Tuning a minibinder against a bacterial J domain-containing protein

Target, a bacterial J domain-containing protein: MKPRFEIITEARKILKLPESATLEQIKRNYKQLIKKWHPDKNLSNQGLAENKTKEIIQAYKIIVQYCDHYKFSFTRQEIEKYLSDRERWFKQFGCDPIWANENE

Starting binder, 71 residues: HASAAARLAEADELSPEELRIVRRVRDMYGGDLDFSDAAWLYRITRKLYGGLSRRRLREEYEFIVRNFAAN

Co-folded model of the target and the binder:
Amino acid sequence: MKPRFEIITEARKILKLPESATLEQIKRNYKQLIKKWHPDKNLSNQGLAENKTKEIIQAYKIIVQYCDHYKFSFTRQEIEKYLSDRERWFKQFGCDPIWANENE
Amino acid sequence: HASAAARLAEADELSPEELRIVRRVRDMYGGDLDFSDAAWLYRITRKLYGGLSRRRLREEYEFIVRNFAAN
């Protein structure tokens, strides 16, 4: 039995993901890797393409399971880490920025 | 020349029941996958999860395919 960290880290590396990634990036990398290893693009090495595809599917399942059980924090501190430029301006100055509210 | 995906499908031929599953899941969830790609992914799924019941195997296949949906 491998430690959970090793299992998830191996899956992350197979999907070519950085140590933090959005669900969107996880799905995008999955799709790109499946398309890359499609047998029509790997005619000279179909056995490798099949093995890579199996590996990618298994890795994706591991990562999605990790994500499905993750507890997202809804504290102000956590949410404010991910503000847009407009939201960051509003937090700091209490009004919309001039470039966002320029109504003539 | 047959495509590599077509040759793999021919080598591990899908039953009529399996072909119905591929058509239905691709139509429901498959996004931009063509039929030969969907069939190839089903054969991979069967190789990975062949020990599961038919119902469980279909569920695993749906998981694999649904992430190709456009949105």

The target site is mostly helical, mixing lysines with nonpolar and aromatic residues such as Tyr30, Ile34, Pro39, Ile57 and Tyr60. All structures and outcomes here come from computation, and none is measured. Each step changes the binder and is compared with the baseline, the best design so far.

What does leucine do in place of binder Trp40, which rests against target His38, Pro39 and Thr53?

Prediction: Computed binding goes down, and the binder cannot be placed reliably. Leucine probably covers this patch less well than a flat ring.

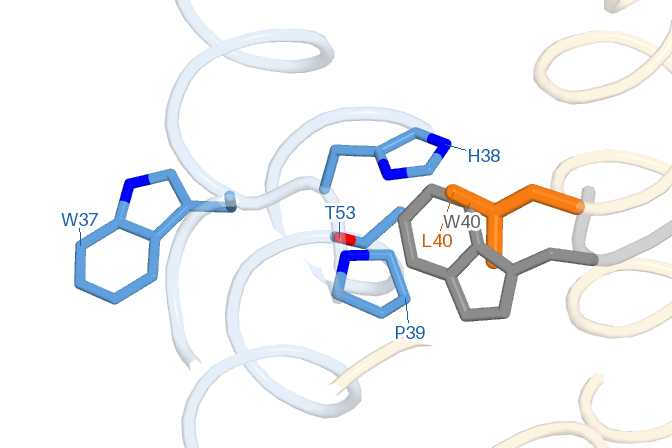
Leucine (orange) in place of Trp40 (gray), with target Trp37, His38, Pro39 and Thr53 (blue). Only one of the repeated predictions is pictured each time, with dashes for its possible hydrogen bonds; only those that persist from model to model count as bonds in the text.

How does lysine fare in place of binder Leu48, which contacts target Lys54, Ile57 and Gln58?

Prediction: The variant is predicted to bind worse, with an uncertain position. A positive charge is probably unwelcome beside Lys54 and the nonpolar Ile57.

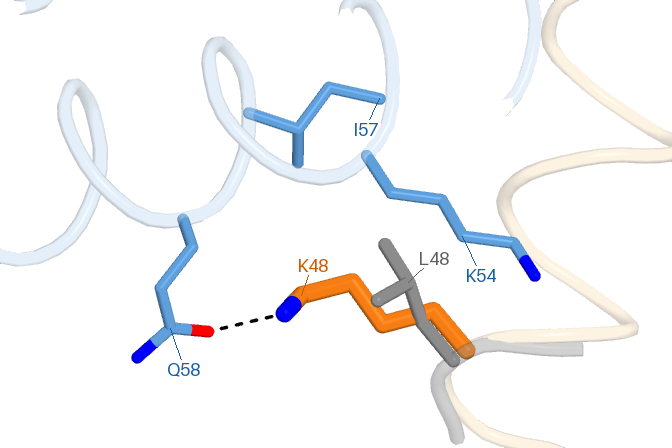
Lysine in place of Leu48, with target Lys54, Ile57 and Gln58.

What about leucine in place of both Lys47 and Phe68? Binder Lys47 touches target Lys54 and forms a salt bridge with Glu50, while Phe68 lies against target Tyr30, Lys31, Ile34 and Lys35.

Prediction: The calculation disfavors the pair and finds no dependable arrangement. Losing the charge, the ring or both could be responsible.

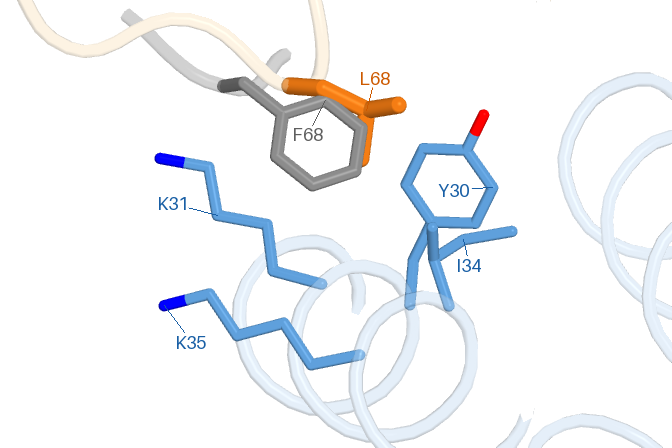
Leucine in place of Phe68, with target Tyr30, Lys31, Ile34 and Lys35.

What follows from glutamate in place of Ala4 and tyrosine in place of Trp40? Binder Ala4 touches target Pro39 and makes a backbone hydrogen bond with Asp40; Trp40 covers target His38, Pro39 and Thr53.

Prediction: Computed binding is about level, and the baseline stays. Glu4 makes no lasting contact, while Tyr40 keeps tryptophan's partners and hydrogen-bonds to Thr53. The changes may each be neutral or may offset one another.

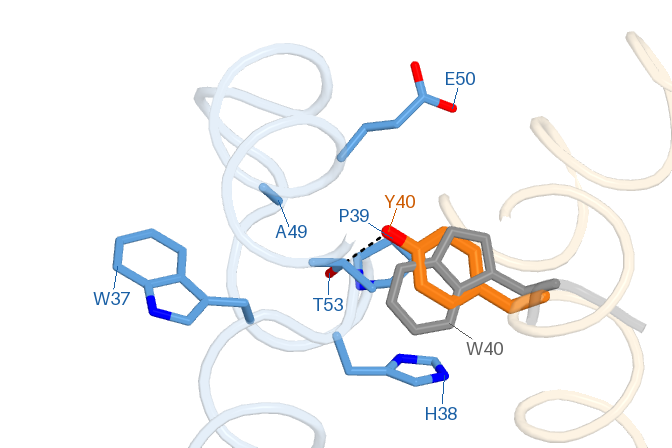
Tyrosine in place of Trp40, with target residues including His38, Pro39 and Thr53.

What happens with tyrosine in place of Leu48, the contact for target Lys54, Ile57 and Gln58, and serine in place of Phe68, the ring beside target Tyr30 and Ile34?

Prediction: Computed binding falls sharply, and the placement is unreliable. Tyrosine may crowd its spot and serine may leave a gap, but their effects cannot be separated.

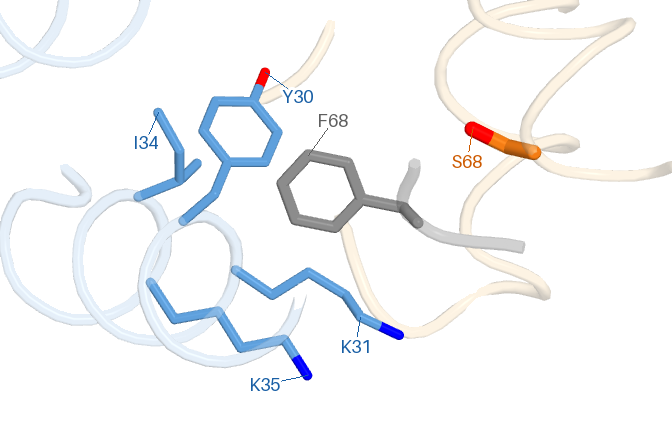
Serine in place of Phe68, overlaid on the earlier pose, with target Tyr30, Lys31, Ile34 and Lys35.

How does leucine fare in place of binder Tyr49, which only grazes target Ile57 and Lys61?

Prediction: It is disfavored by the calculation, with no clear binding geometry. Such light contacts do not explain the loss.

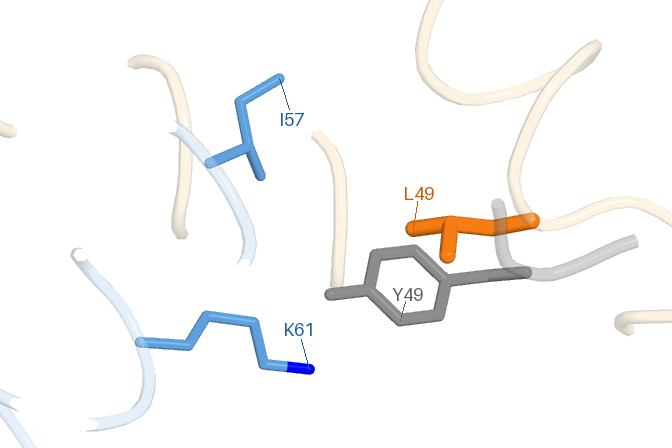
Leucine in place of Tyr49, with target Ile57 and Lys61.

What about valine in place of Leu48 and alanine in place of Ile64? Both original residues touch target Ile57, and Ile64 also makes a backbone hydrogen bond with target Tyr30.

Prediction: This design is predicted to bind worse, and its pose is in doubt. Both side chains shrink, so either could leave Ile57 less well covered.

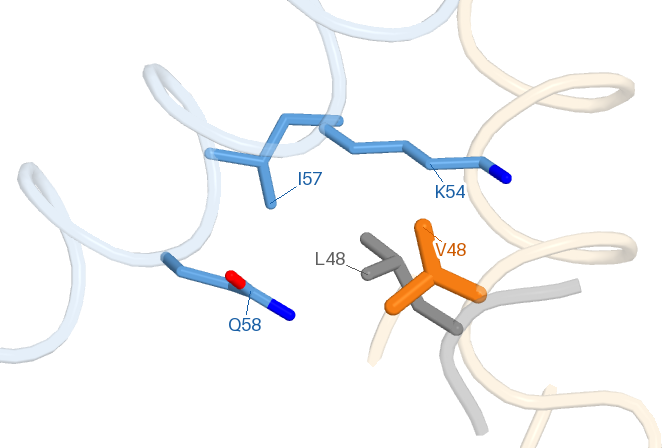
Valine in place of Leu48, with target Lys54, Ile57 and Gln58.

What does alanine do in place of binder Lys47, which pairs with target Glu50 and brushes Lys54?

Prediction: Computed binding drops, and the binder finds no settled position. Alanine offers neither a salt bridge nor a side-chain hydrogen bond, which may matter between these charged residues.

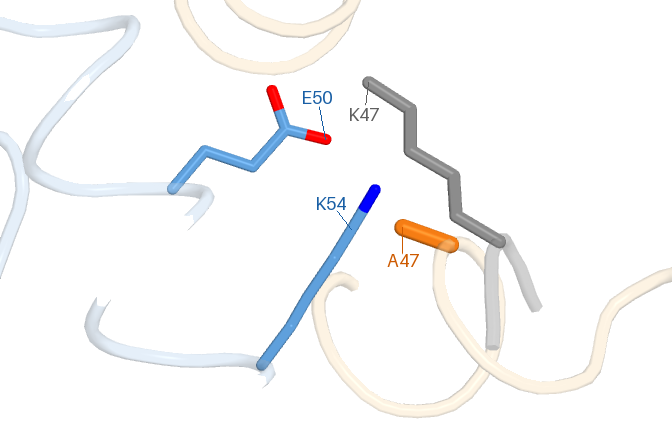
Alanine in place of Lys47, with target Glu50 and Lys54.

And glutamine in place of binder Tyr49, at the fringe of target Ile57 and Lys61?

Prediction: The calculation disfavors it and leaves the complex poorly defined. Since both nonpolar and polar replacements lose ground, the ring may help shape the binder itself, though the contacts cannot show this.

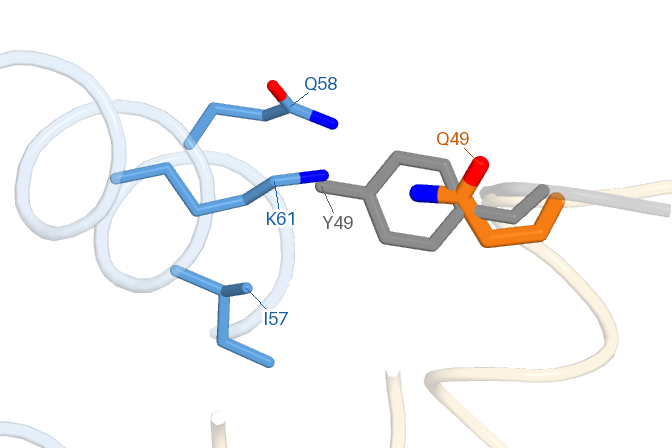
Glutamine in place of Tyr49, with target Ile57, Gln58 and Lys61.

What comes of glutamate in place of Arg7 and tyrosine in place of Glu60? Binder Arg7 lightly touches target Leu43 and Gln46, and Glu60 forms a salt bridge with target Lys61.

Prediction: The variant is predicted to bind far worse, with no trustworthy pose. Tyrosine cannot form that salt bridge, and glutamate reverses a charge near target Asp40; either could contribute.

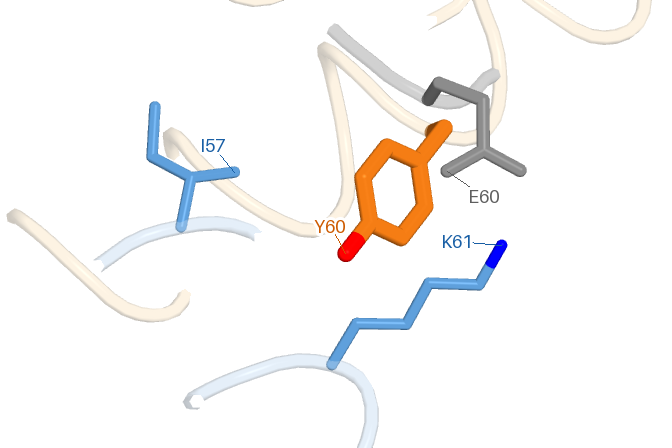
Tyrosine in place of Glu60, with target Ile57 and Lys61.

How does glutamate fare in place of binder Phe68, which sits among target Tyr30, Lys31, Ile34 and Lys35?

Prediction: Down goes computed binding, and the placement is unclear. Despite the lysines, this patch seems to prefer a broad nonpolar ring to a negative charge, consistent with the leucine and serine variants.

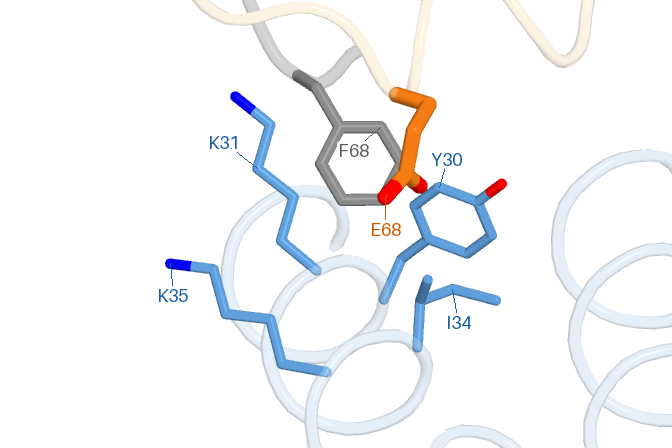
Glutamate in place of Phe68, with target Tyr30, Lys31, Ile34 and Lys35.

What about methionine in place of Asp37 and serine in place of Lys47? Binder Asp37 touches and hydrogen-bonds to target His38, while Lys47 meets target Glu50 and Lys54.

Prediction: Computed binding goes up greatly, and both changes enter the baseline. Met37 lies against Ile34, Lys35 and His38, and Ser47 hydrogen-bonds to Lys54. Binder Asp32 adds a salt bridge with target Lys31 and nestles against both Lys31 and Lys35. Methionine plausibly buries more nonpolar surface, while serine supplies a polar link that alanine could not, but neither can be credited alone.

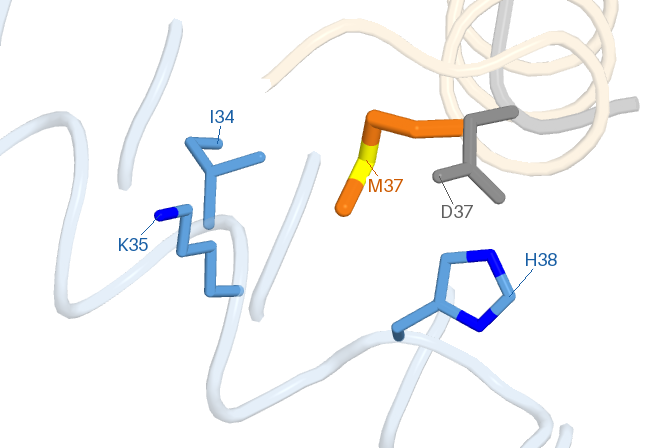
Methionine in place of Asp37, with target Ile34, Lys35 and His38.

What does phenylalanine do in place of binder Trp40, which now touches target Pro39 and Glu50?

Prediction: Computed binding hardly moves, so tryptophan stays. Phe40 keeps both partners and adds Thr53, while small gains and losses occur elsewhere. Alongside the tyrosine and leucine results, this suggests that an aromatic ring is what counts.

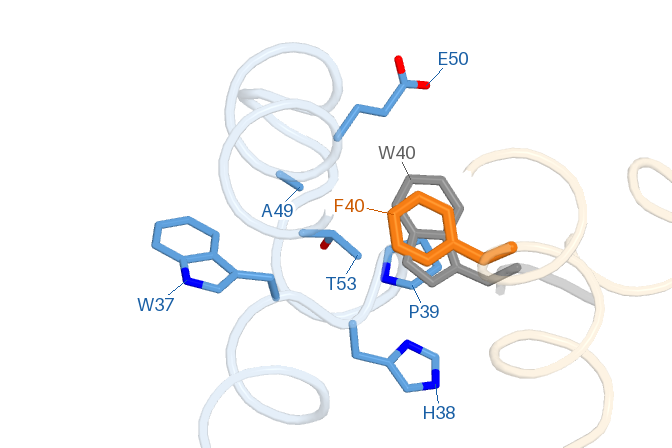
Phenylalanine in place of Trp40, with target residues including Pro39, Glu50 and Thr53.

What happens with tryptophan in place of Asp32 and aspartate in place of Glu60? Binder Asp32 forms salt bridges with target Lys31 and Lys35, and Glu60 with target Lys61.

Prediction: The pair is predicted to bind worse. Asp60 keeps its bridge, but Trp32 merely touches Lys35, and binder Met37 and Phe68 lose contact with that lysine. The lost charge at 32 is a likely cause, though it is not tested alone.

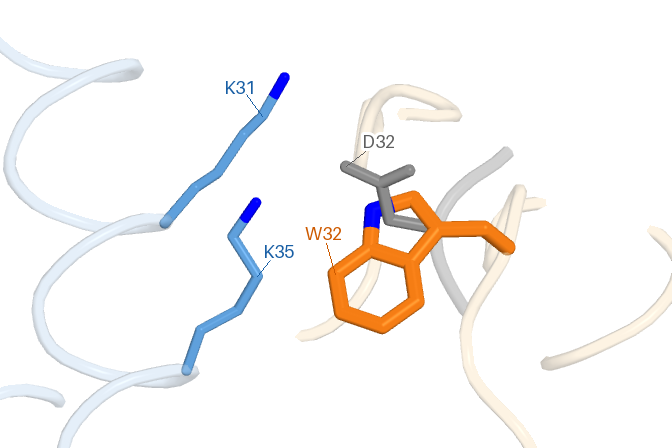
Tryptophan in place of Asp32, with target Lys31 and Lys35.

How does histidine fare in place of binder Asn67, which contacts target Lys27, Tyr30 and Tyr60 and hydrogen-bonds to Tyr60?

Prediction: The calculation favors it, and His67 joins the baseline. It gives up Lys27 but keeps both tyrosines and the hydrogen bond, while binder Trp40 gains contact with target Ala49. A polar ring may fit against the tyrosines better than an amide does.

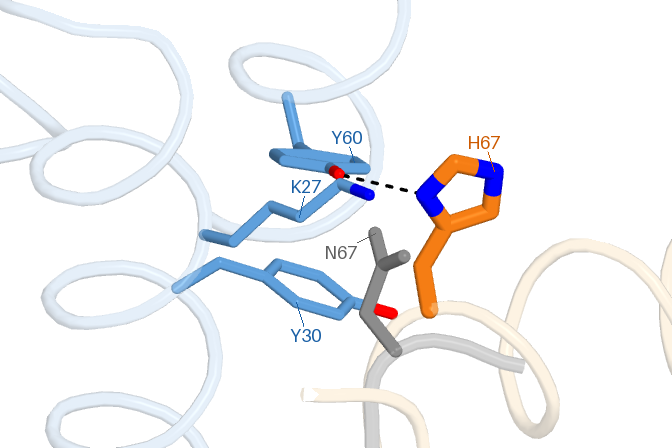
Histidine in place of Asn67, with target Lys27, Tyr30 and Tyr60.

What about serine in place of Ile64 and aspartate in place of Ala70? Binder Ile64 touches target Ile57 and makes a backbone hydrogen bond with Tyr30; Ala70 has no consistent partner.

Prediction: Computed binding declines. Ser64 keeps the backbone bond but loses Ile57, while Asp70 gains a salt bridge with target Lys27 and a backbone hydrogen bond with Lys31. Elsewhere, binder Trp40 gains a hydrogen bond to Thr53, Asp32 loses Lys35, and Ser47 loses a hydrogen bond to Glu50. The new polar links apparently fail to offset the losses.

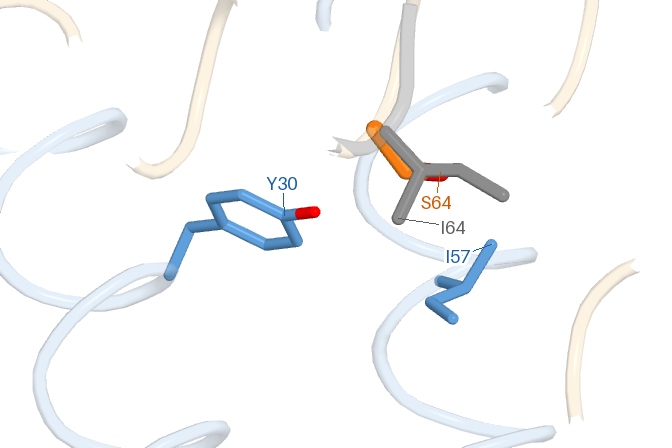
Serine in place of Ile64, with target Tyr30 and Ile57.

What does isoleucine do in place of Val25, which sits in the binder's second helix without regular target contact?

Prediction: The variant is strongly disfavored by the calculation and cannot be positioned with confidence. Interface contacts offer no explanation; the extra bulk may disturb the binder's own fold.

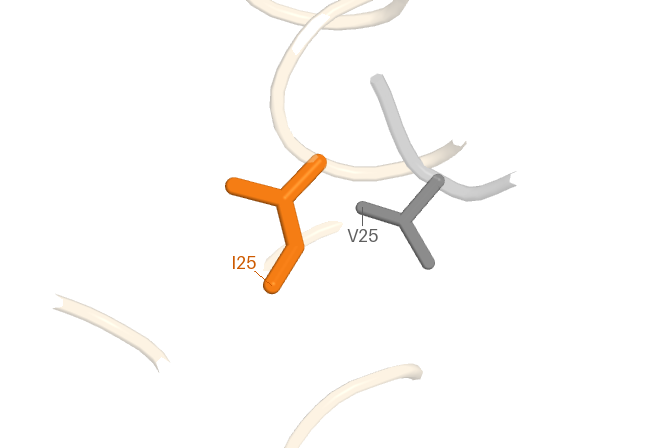
Isoleucine in place of Val25, overlaid on the earlier pose, with no target residue near enough to draw.

The best design carries Met37, Ser47 and His67. It has a confidently modelled interface and is predicted to bind far better than the start.

Final binder: HASAAARLAEADELSPEELRIVRRVRDMYGGDLDFSMAAWLYRITRSLYGGLSRRRLREEYEFIVRHFAAN

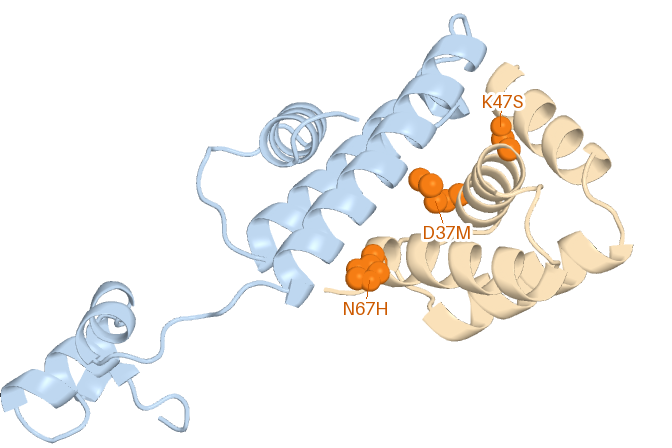
The final complex, with the target pale blue, the binder pale orange and the changed side chains as orange spheres.

For this target, the predictions favor aromatic rings at binder position 40, over target Pro39 and Thr53, and at 68, beside target Ile34. They favor Leu48 and Ile64 around target Ile57, and histidine at 67 against target Tyr30 and Tyr60. Methionine at 37, reaching target Ile34, is favored together with a hydrogen-bonding serine at 47. Acidic side chains at 32 and 60 appear to suit target Lys31, Lys35 and Lys61, though that evidence comes from paired changes.

The predictions argue against charge at 48 or 68, leucine at 40, alanine at 47 and shrinking the nonpolar contacts. They also favor keeping Tyr49, which hydrogen-bonds to target Lys61 in the final model, and Val25, even though it makes no steady contact with the target.